# Variants of a minibinder against a bacterial C_GCAxxG_C_C family protein

The target is a C_GCAxxG_C_C family protein from Bacteria.

Target sequence: MNLVKTDDYPEKAASFFYAGYNCAQATALAFAEFFDLKTTDVQKAMAGFGGGFSGRRETCGAISAMVYILGLAHGDYDPNDNDKKTVFYELVRSAIEDFEKEFGTTICKNLLEEYDINPQKNPQVRDEAYYRSRPCALFIKKAARLIAKNLQRKELA

Starting binder sequence: QRYPVVLGDRTLILDPADFSEMIGLLEDHYNTLRRLRAEGGSPEALREAREAYYAKMSAFLARVIRENQ

In silico complex, binder last:
Amino acid sequence: MNLVKTDDYPEKAASFFYAGYNCAQATALAFAEFFDLKTTDVQKAMAGFGGGFSGRRETCGAISAMVYILGLAHGDYDPNDNDKKTVFYELVRSAIEDFEKEFGTTICKNLLEEYDINPQKNPQVRDEAYYRSRPCALFIKKAARLIAKNLQRKELA
Amino acid sequence: QRYPVVLGDRTLILDPADFSEMIGLLEDHYNTLRRLRAEGGSPEALREAREAYYAKMSAFLARVIRENQ
């Protein structure tokens, strides 16, 4: 059964993050079952998007995963159908703007600076200090909620 | 439901209440910082809020670690 329950996905995504997955993997893995995808395929597809493109601290990995999942839901239009492509881009931009309205930015570096975090380029050990300082579960939960609301609307339409 | 949390080279198991508490501490801190910044809070006020949050999260993690031994 693929009924969308918007409350379940944010917690599921956050749980993947605490299990060691990066923010992009965690966000996307929450929806792997919904799309009947192998968890390892999603894990691999999202691996490089953690740390805002592998530690460059650019686009938040949760945002990248949201864009990927929205593409799975809506991206199978004819690539030469400019009208449908436009509608899809508008849908994605709207979701990104909703995230931006809450957190002020989509950029990993800027999101972390709100918490006085100057992250390393390379992955950090998941220790007490890491979990105490990093706000990423919040961004993951928001992205997952936006995905889930979109999927719920699509299901009802 | 059980929530694995990787901590160094070990994995803690949290029940739903503990997992929710961990997330709640983070959400409360975010909301506090947002509120303080909107009110023009001083660097000292922001630092004090962060220190209070760190103390709560550290105590929470210490408790969960003990319960997982």
């Amino acid at each position: 059964m693929n009924l969308v329950k918007t409350d379940d996905y944010p917690e599921k995504a956050a749980s993947f993050f605490y299990a060691g997955y990066n923010c992009a993997q965690a966000t996307a893995l929450a929806f792997a079952e919904f799309f009947d995808l192998k968890t390892t395929d999603v894990q691999k597809a999202m691996a490089g998007f953690g740390g805002g493109f592998s530690g460059r601290r650019e686009t938040c990995g949760a945002i990248s995963a949201m864009v990927y999942i929205l593409g799975l839901a809506h991206g199978d239009y004819d690539p030469n159908d400019n009208d449908k492509k436009t509608v899809f881009y508008e849908l994605v931009r709207s979701a990104i703007e909703d995230f931006e309205k809450e957190f002020g930015t989509t950029i990993c570096k800027n999101l972390l600076e709100e918490y006085d975090i100057n992250p390393q380029k390379n992955p950090q050990v998941r220790d007490e200090a890491y979990y105490r300082s990093r706000p990423c579960a919040l961004f993951i939960k928001k992205a997952a909620r936006l995905i889930a609301k979109n999927l719920q609307r699509k299901e009802l339409a | 439901q059980r929530y694995p949390v990787v901590l160094g080279d070990r994995t803690l198991i949290l029940d739903p209440a503990d997992f929710s508490e961990m997330i709640g501490l983070l959400e409360d801190h975010y909301n506090t910082l947002r509120r303080l910044r909107a009110e023009g809070g001083s660097p000292e006020a922001l630092r004090e809020a962060r220190e209070a949050y760190y103390a709560k999260m550290s105590a929470f993690l210490a408790r969960v670690i003990r319960e997982n031994q």

All structures and binding effects described here are computed predictions, and none has been measured.

## Trial 1: S20A/V64I

The double mutation S20A/V64I is predicted to be tolerated, and the starting design remains the current lead. Binder position 20 lies in the first helix and position 64 in the second. Neither holds a consistent contact with the target before or after the change, which probably explains why removing a hydroxyl and enlarging an aliphatic side chain matter so little.

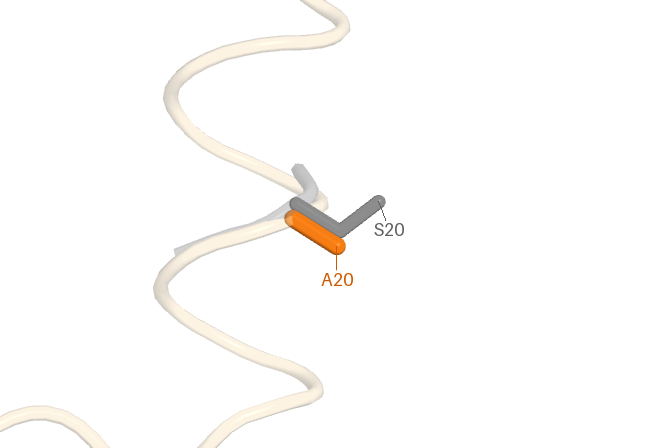
Close-up of S20A, with the old side chain in gray and the new one in orange; target residues, blue in these close-ups, are too distant to be drawn here. Each close-up shows one of several predicted models, with close polar atoms joined by dashes; the text follows the consensus of the predictions, so the two can differ.

## Trial 2: Y54L/L61K

With Y54L/L61K, both in the binder's second helix, the modelled interface deteriorates. Binder Y54 rests against target R132, whereas leucine only grazes that residue and target E128. At position 61, lysine replaces leucine's packing against E128 with a salt bridge. The binder's strand also loses contacts, as Y3 parts from target E11 and V5 from target Y131. This trial alone cannot divide the cost between the two mutations, and neither is kept.

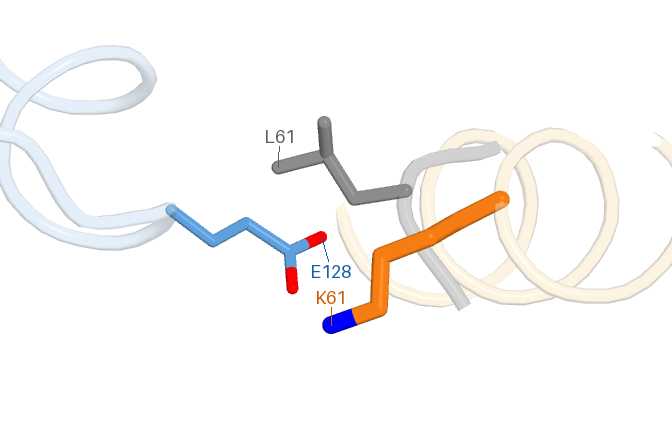
The L61K mutation of this pair, shown with target E128.

## Trial 3: L61K

On its own, L61K gives a much poorer predicted binder than the current lead. Locally the lysine looks well placed, since it lies against target E128 and forms a salt bridge with it, and binder R37 gains a salt bridge to target D116. However, the hydrogen bond from binder Y3 to target E11 disappears, and target Y131 loses both its packing with binder V5 and its hydrogen bond with the backbone of binder V6. The added charge pairs apparently do not make up for a lost hydrophobic side chain and a less well seated strand.

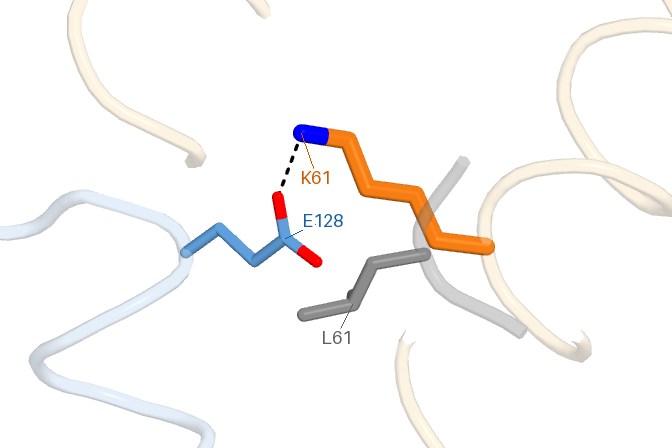
L61K beside target E128.

## Trial 4: L7A

L7A, in the binder's strand, is predicted to be damaging. Leucine here lies across target D127, E128 and Y131, while alanine makes only marginal contact with target R126 and D127. Binder I65 also loses its contact with E128. The likely cause is that a methyl group is too short to cover this surface or reach the ring of Y131.

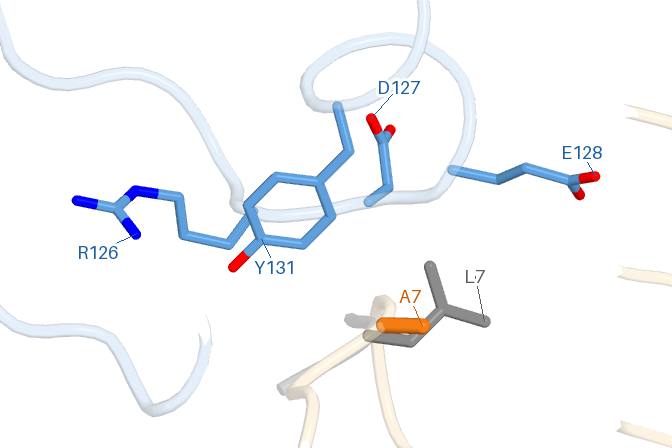
L7A with target R126, D127, E128 and Y131.

## Trial 5: A62V

The modelled interface is essentially unchanged by A62V, and the mutation is not carried forward. Neither alanine nor valine at this position in the binder's second helix engages the target consistently, so the added hydrophobic bulk seems to have nothing to act on.

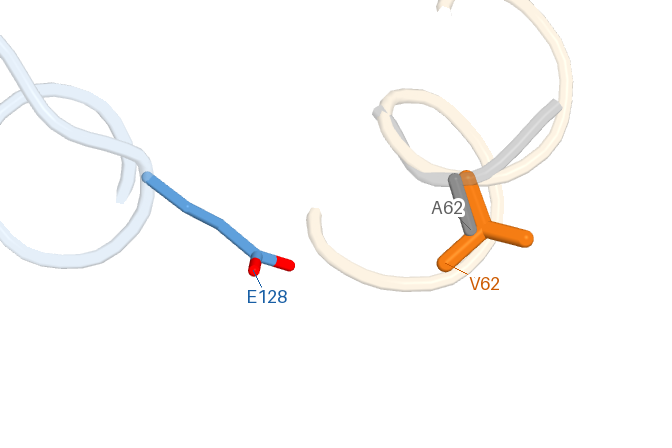
A62V, with target E128 drawn.

## Trial 6: F19I

F19I is predicted to be tolerated, without displacing the current lead. From the binder's first helix, F19 covers a helical patch formed by target E11, A14, S15 and Y18, and isoleucine retains only a glancing contact with Y18. Elsewhere, binder M22 meets target Y131, the backbone of binder L26 hydrogen-bonds to target Y115, and binder R37 pairs with target D116, while binder S58 loses its hydrogen bond to target R132. The gains may offset the loss of the ring.

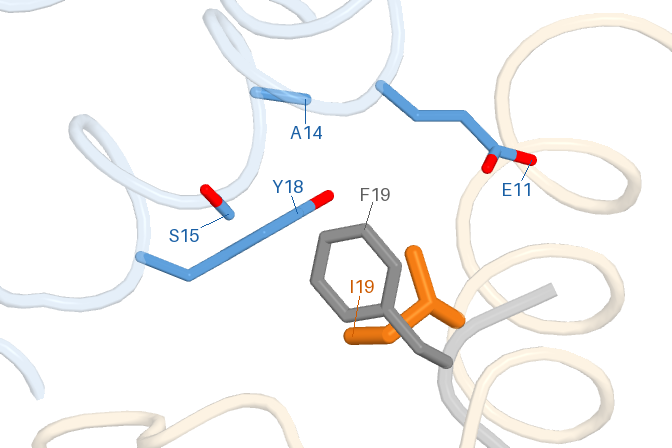
F19I facing target E11, A14, S15 and Y18.

## Trial 7: L61D

The L61D variant is a poorer predicted binder. Where leucine sits against target E128, aspartate scarcely reaches either that residue or target R132. Hydrogen bonds from binder V6 to target Y131 and from binder Y30 to target E102 are lost, as is the packing of binder Y53 against R132, although binder S20 gains a hydrogen bond to target E11. A short acidic side chain is plausibly a poor neighbor for a glutamate. Since lysine is also unfavorable, position 61 appears to need nonpolar contact more than either charge.

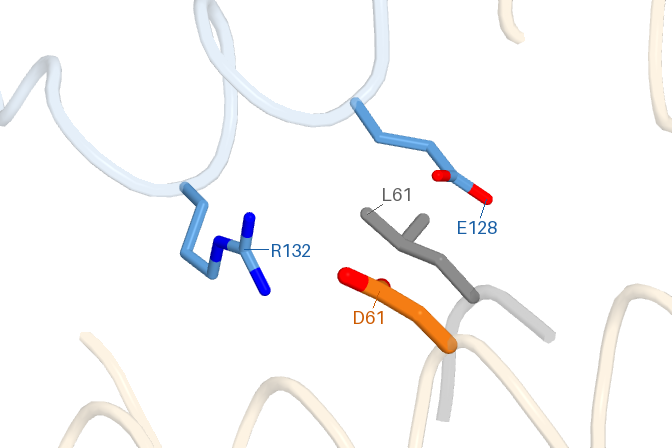
L61D near target E128 and R132.

## Trial 8: L7G

The modelled interface deteriorates with L7G. Like alanine, glycine gives up leucine's packing across target D127, E128 and Y131 and only brushes target R126 and D127. Binder I65 again leaves E128, and binder Y30 loses its hydrogen bond to the backbone of target E102. Glycine may also loosen the strand, but the missing side chain is the simplest explanation common to both truncations.

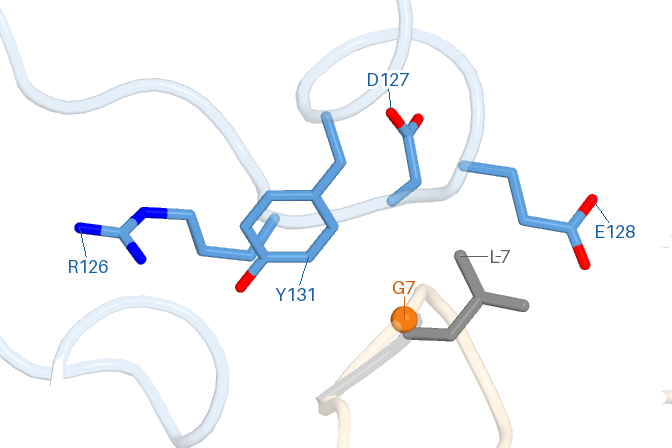
L7G with target R126, D127, E128 and Y131.

## Trial 9: F19N

F19N is predicted to be severely damaging. Asparagine makes a hydrogen bond to target E11 in place of the ring's broad contact with target E11, A14, S15 and Y18. Binder Y3 loses its own hydrogen bond and packing with E11, and binder I65 separates from target E128, although binder M22 gains contact with target Y131. Because isoleucine is tolerated with little direct contact, lost packing alone is an unlikely explanation. The polar amide, and its apparent disturbance of Y3, may matter more.

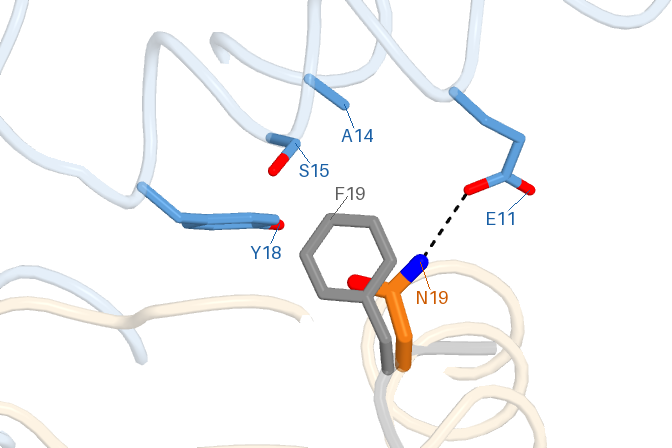
F19N facing target E11, A14, S15 and Y18.

## Trial 10: F19N/L26D

Combining F19N with L26D, also in the first helix, yields a poorer predicted binder than the current lead. Binder N19 now hydrogen-bonds to target S15, and position 26 exchanges hydrophobic contact with target L138 for a hydrogen bond to target Y18. Binder V6, S20 and Y30 gain contacts with target R126, E11 and Y131, respectively, but binder Y3 again lets go of E11 and binder V5 leaves Y131. New hydrogen bonds seem an inadequate substitute for the nonpolar side chains, though the effect of L26D alone is not tested.

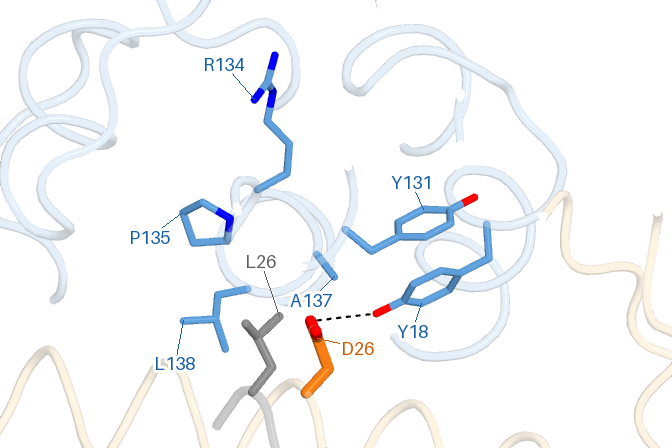
The L26D mutation of this pair among target Y18, Y131, R134, P135, A137 and L138.

## Trial 11: F19M

F19M leaves predicted binding about the same, so the starting design is still the current lead. Methionine preserves contact with target E11, S15 and Y18, though not with A14. Target E11 loses its hydrogen bond to binder Y3 and gains one to binder S20. Together with the isoleucine and asparagine variants, this suggests that position 19 needs a hydrophobic side chain, which does not have to be aromatic.

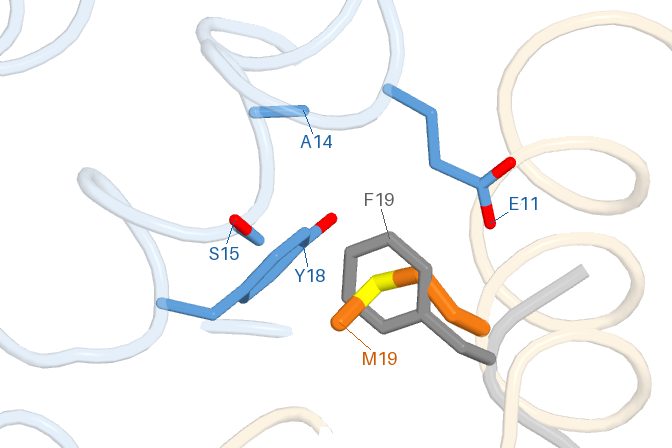
F19M facing target E11, A14, S15 and Y18.

## Trial 12: L7F

With L7F the modelled interface improves, and this variant becomes the current lead. Phenylalanine contacts the same target residues as leucine: D127, E128 and Y131. Around it, binder V6 gains contact with target R126 and binder S58 hydrogen-bonds to E128, while binder I65 loses its contact there. A broad ring probably covers Y131 and the nonpolar parts of the acidic residues more fully, in keeping with the cost of alanine and glycine at this position.

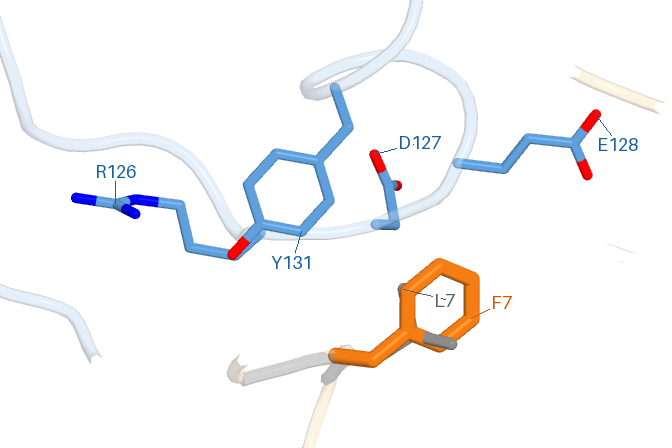
L7F with target R126, D127, E128 and Y131.

## Trial 13: I23E

Added to the L7F design, I23E is predicted to be damaging and is not retained. Glutamate at this first-helix position keeps isoleucine's contacts with target Y18 and K141 and adds a salt bridge to K141. Binder L26 gains contact with target P135, while binder E27 loses contact with target L138. These changes do not readily explain the result. One possibility is that partly burying a carboxylate beside Y18 costs more than the salt bridge returns.

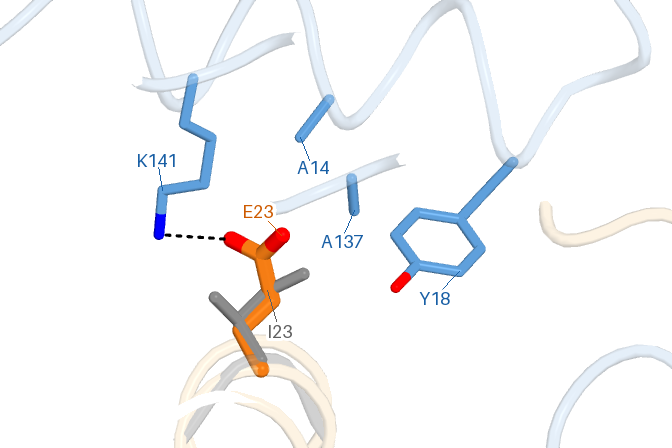
I23E among target A14, Y18, A137 and K141.

## Trial 14: Y30H

Y30H is predicted to be advantageous, making L7F/Y30H the current lead. Tyrosine at this first-helix position lies against target F103, Y115 and L138 and hydrogen-bonds to the backbone of target E102. Histidine stays against F103 and L138 and forms hydrogen bonds with E102 and Y115. Binder R34 also comes into contact with E102, while binder S58 loses its hydrogen bond to target R132. The smaller ring may suit this partly polar site because it keeps a flat packing face while placing its nitrogens near hydrogen-bond partners.

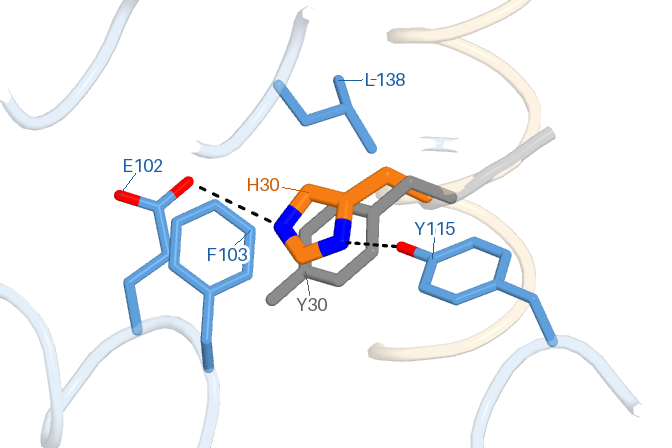
Y30H surrounded by target E102, F103, Y115 and L138.

## Trial 15: S58D

S58D is predicted to be neutral, and the current lead keeps its serine. In the binder's second helix, a hydrogen bond to target E128 gives way to a salt bridge with target R132. That arginine gains packing with binder L61 and loses it with binder Y53. One polar interaction appears to replace another of similar value.

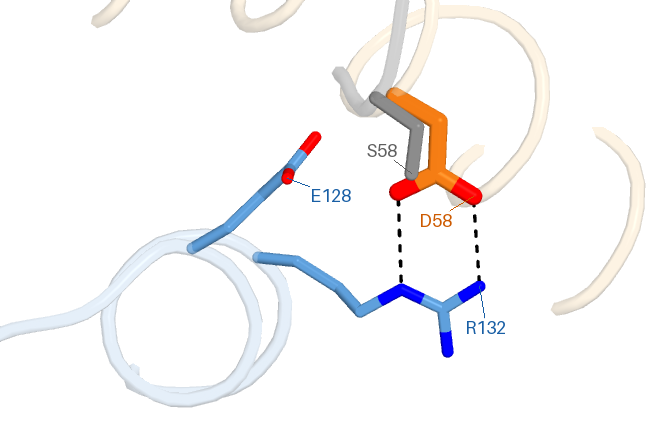
S58D with target E128 and R132.

## Trial 16: Y54F

The modelled interface neither improves nor deteriorates appreciably with Y54F, which is not carried forward. Phenylalanine rests against target R132 as tyrosine does, suggesting that the hydroxyl contributes little. Other changes seem to balance out: binder L61 gains contact with target Y131 and R132, while binder V6, R37 and Y53 lose packing with target R126, E114 and R132, respectively.

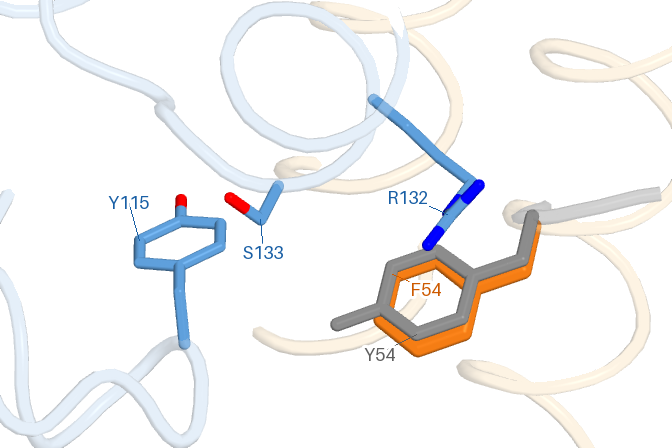
Y54F near target Y115, R132 and S133.

## Trial 17: Y53H/L61F

The Y53H/L61F variant is a better predicted binder, and both second-helix mutations join the current lead. Binder H53 keeps the hydrogen bond to the backbone of target R132 but lacks tyrosine's packing against that residue. Binder F61 maintains contact with target E128 and extends to target Y131. In addition, binder Y54 reaches target S133, and binder R34 leaves target E102. The new aromatic contact with Y131 is a plausible source of the gain, but neither mutation is tested alone, so the credit belongs to the pair.

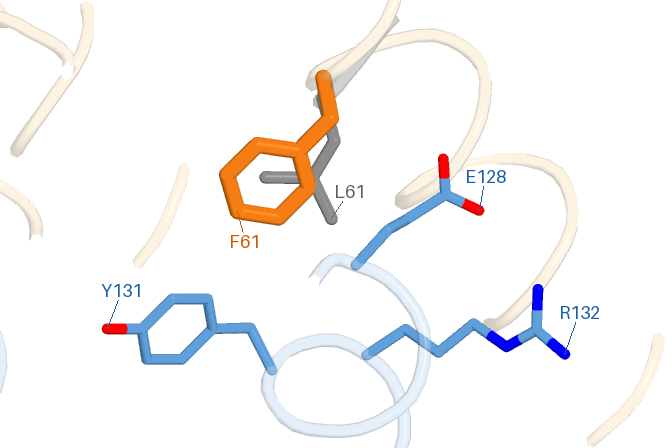
The L61F mutation of this pair with target E128, Y131 and R132.

## Trial 18: F7N/M57F

F7N/M57F is predicted to be tolerated, leaving the current lead as it is. Asparagine at binder position 7 only skims target R126, D127 and E128 and no longer reaches target Y131. Meanwhile, phenylalanine at position 57 in the second helix keeps methionine's contact with target R132 and adds E128 and Y131, and binder S58 regains its hydrogen bond to R132. Given the cost of shortening residue 7 earlier, F57 may compensate by covering part of the same surface, although the two effects are not separated.

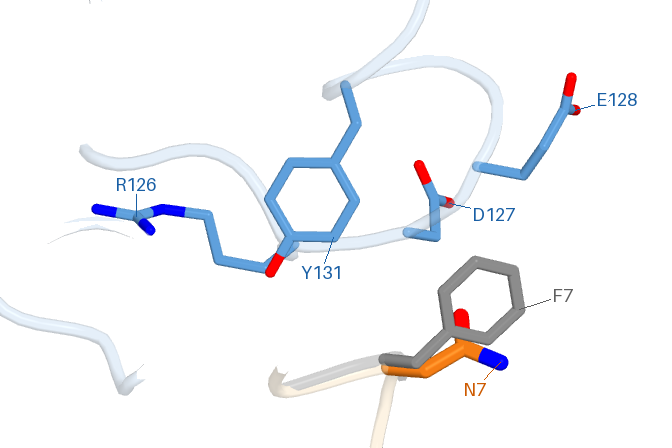
The F7N mutation of this pair with target R126, D127, E128 and Y131.

## Trial 19: Y3D/F61D

With Y3D/F61D the modelled interface deteriorates sharply, and neither mutation is kept. In the binder's strand, Y3 lies against target E11 and S15 and hydrogen-bonds to E11, whereas aspartate offers only a hydrogen bond to S15. Binder D61 still contacts target E128, but it brings a like charge close to it and loses the contact with target Y131. Lost aromatic packing and charge repulsion probably both contribute, in proportions this trial cannot resolve.

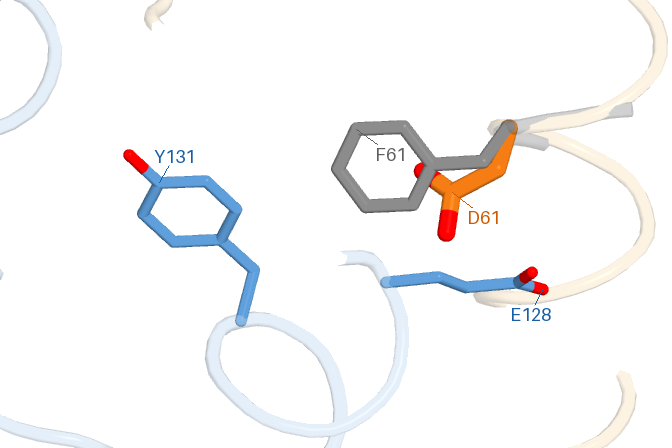
The F61D mutation of this pair beside target E128 and Y131.

## The final design: L7F/Y30H/Y53H/L61F

The best design overall is the one from trial 17, carrying L7F/Y30H/Y53H/L61F. It is a far better predicted binder than the starting design, and its interface is modelled with confidence.

Final binder sequence: QRYPVVFGDRTLILDPADFSEMIGLLEDHHNTLRRLRAEGGSPEALREAREAHYAKMSAFFARVIRENQ

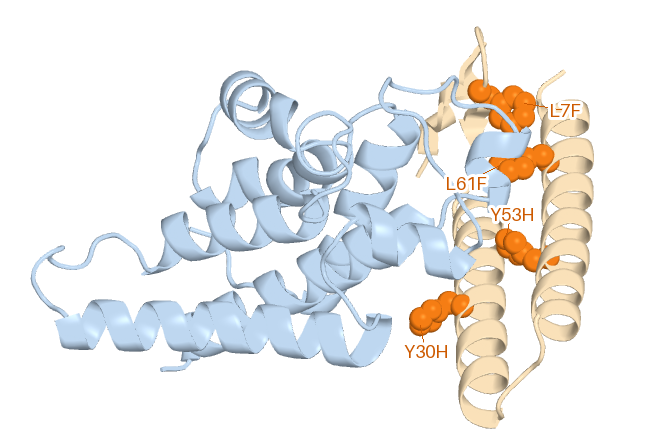
The whole final complex, with the target in pale blue, the binder in pale orange and the side chains that differ from the start as orange spheres.

## What the predictions favor against this target

The predictions favor large nonpolar side chains over target D127, E128 and Y131, despite the acidity of this patch. Phenylalanine is the best residue tried at binder position 7, and it is also favored at position 61 when introduced with H53. Nearby, binder V6 and G8 form backbone hydrogen bonds with target Y18 and R126, while binder H53, Y54 and M57 engage target R132. Position 54 accepts tyrosine or phenylalanine, and position 58 serine or aspartate.

Along the binder's first helix, the models prefer a hydrophobic residue at position 19, where phenylalanine, methionine and isoleucine are comparable, and isoleucine over glutamate at position 23, both beside target Y18. At position 30 they prefer histidine, which in the final model lies against target F103 and L138 and hydrogen-bonds to target Y115. Binder E27, R37 and R50 form salt bridges with target K141, E114 and D116, respectively, although no trial tests their importance.

The predictions disfavor shortening residue 7 without covering its patch from elsewhere, placing asparagine at position 19, and putting either charge at position 61. Several of the poorer variants also disturb the contact between binder Y3 and target E11. In these models, replacing a hydrophobic interface residue to gain a salt bridge or hydrogen bond is consistently a poor exchange.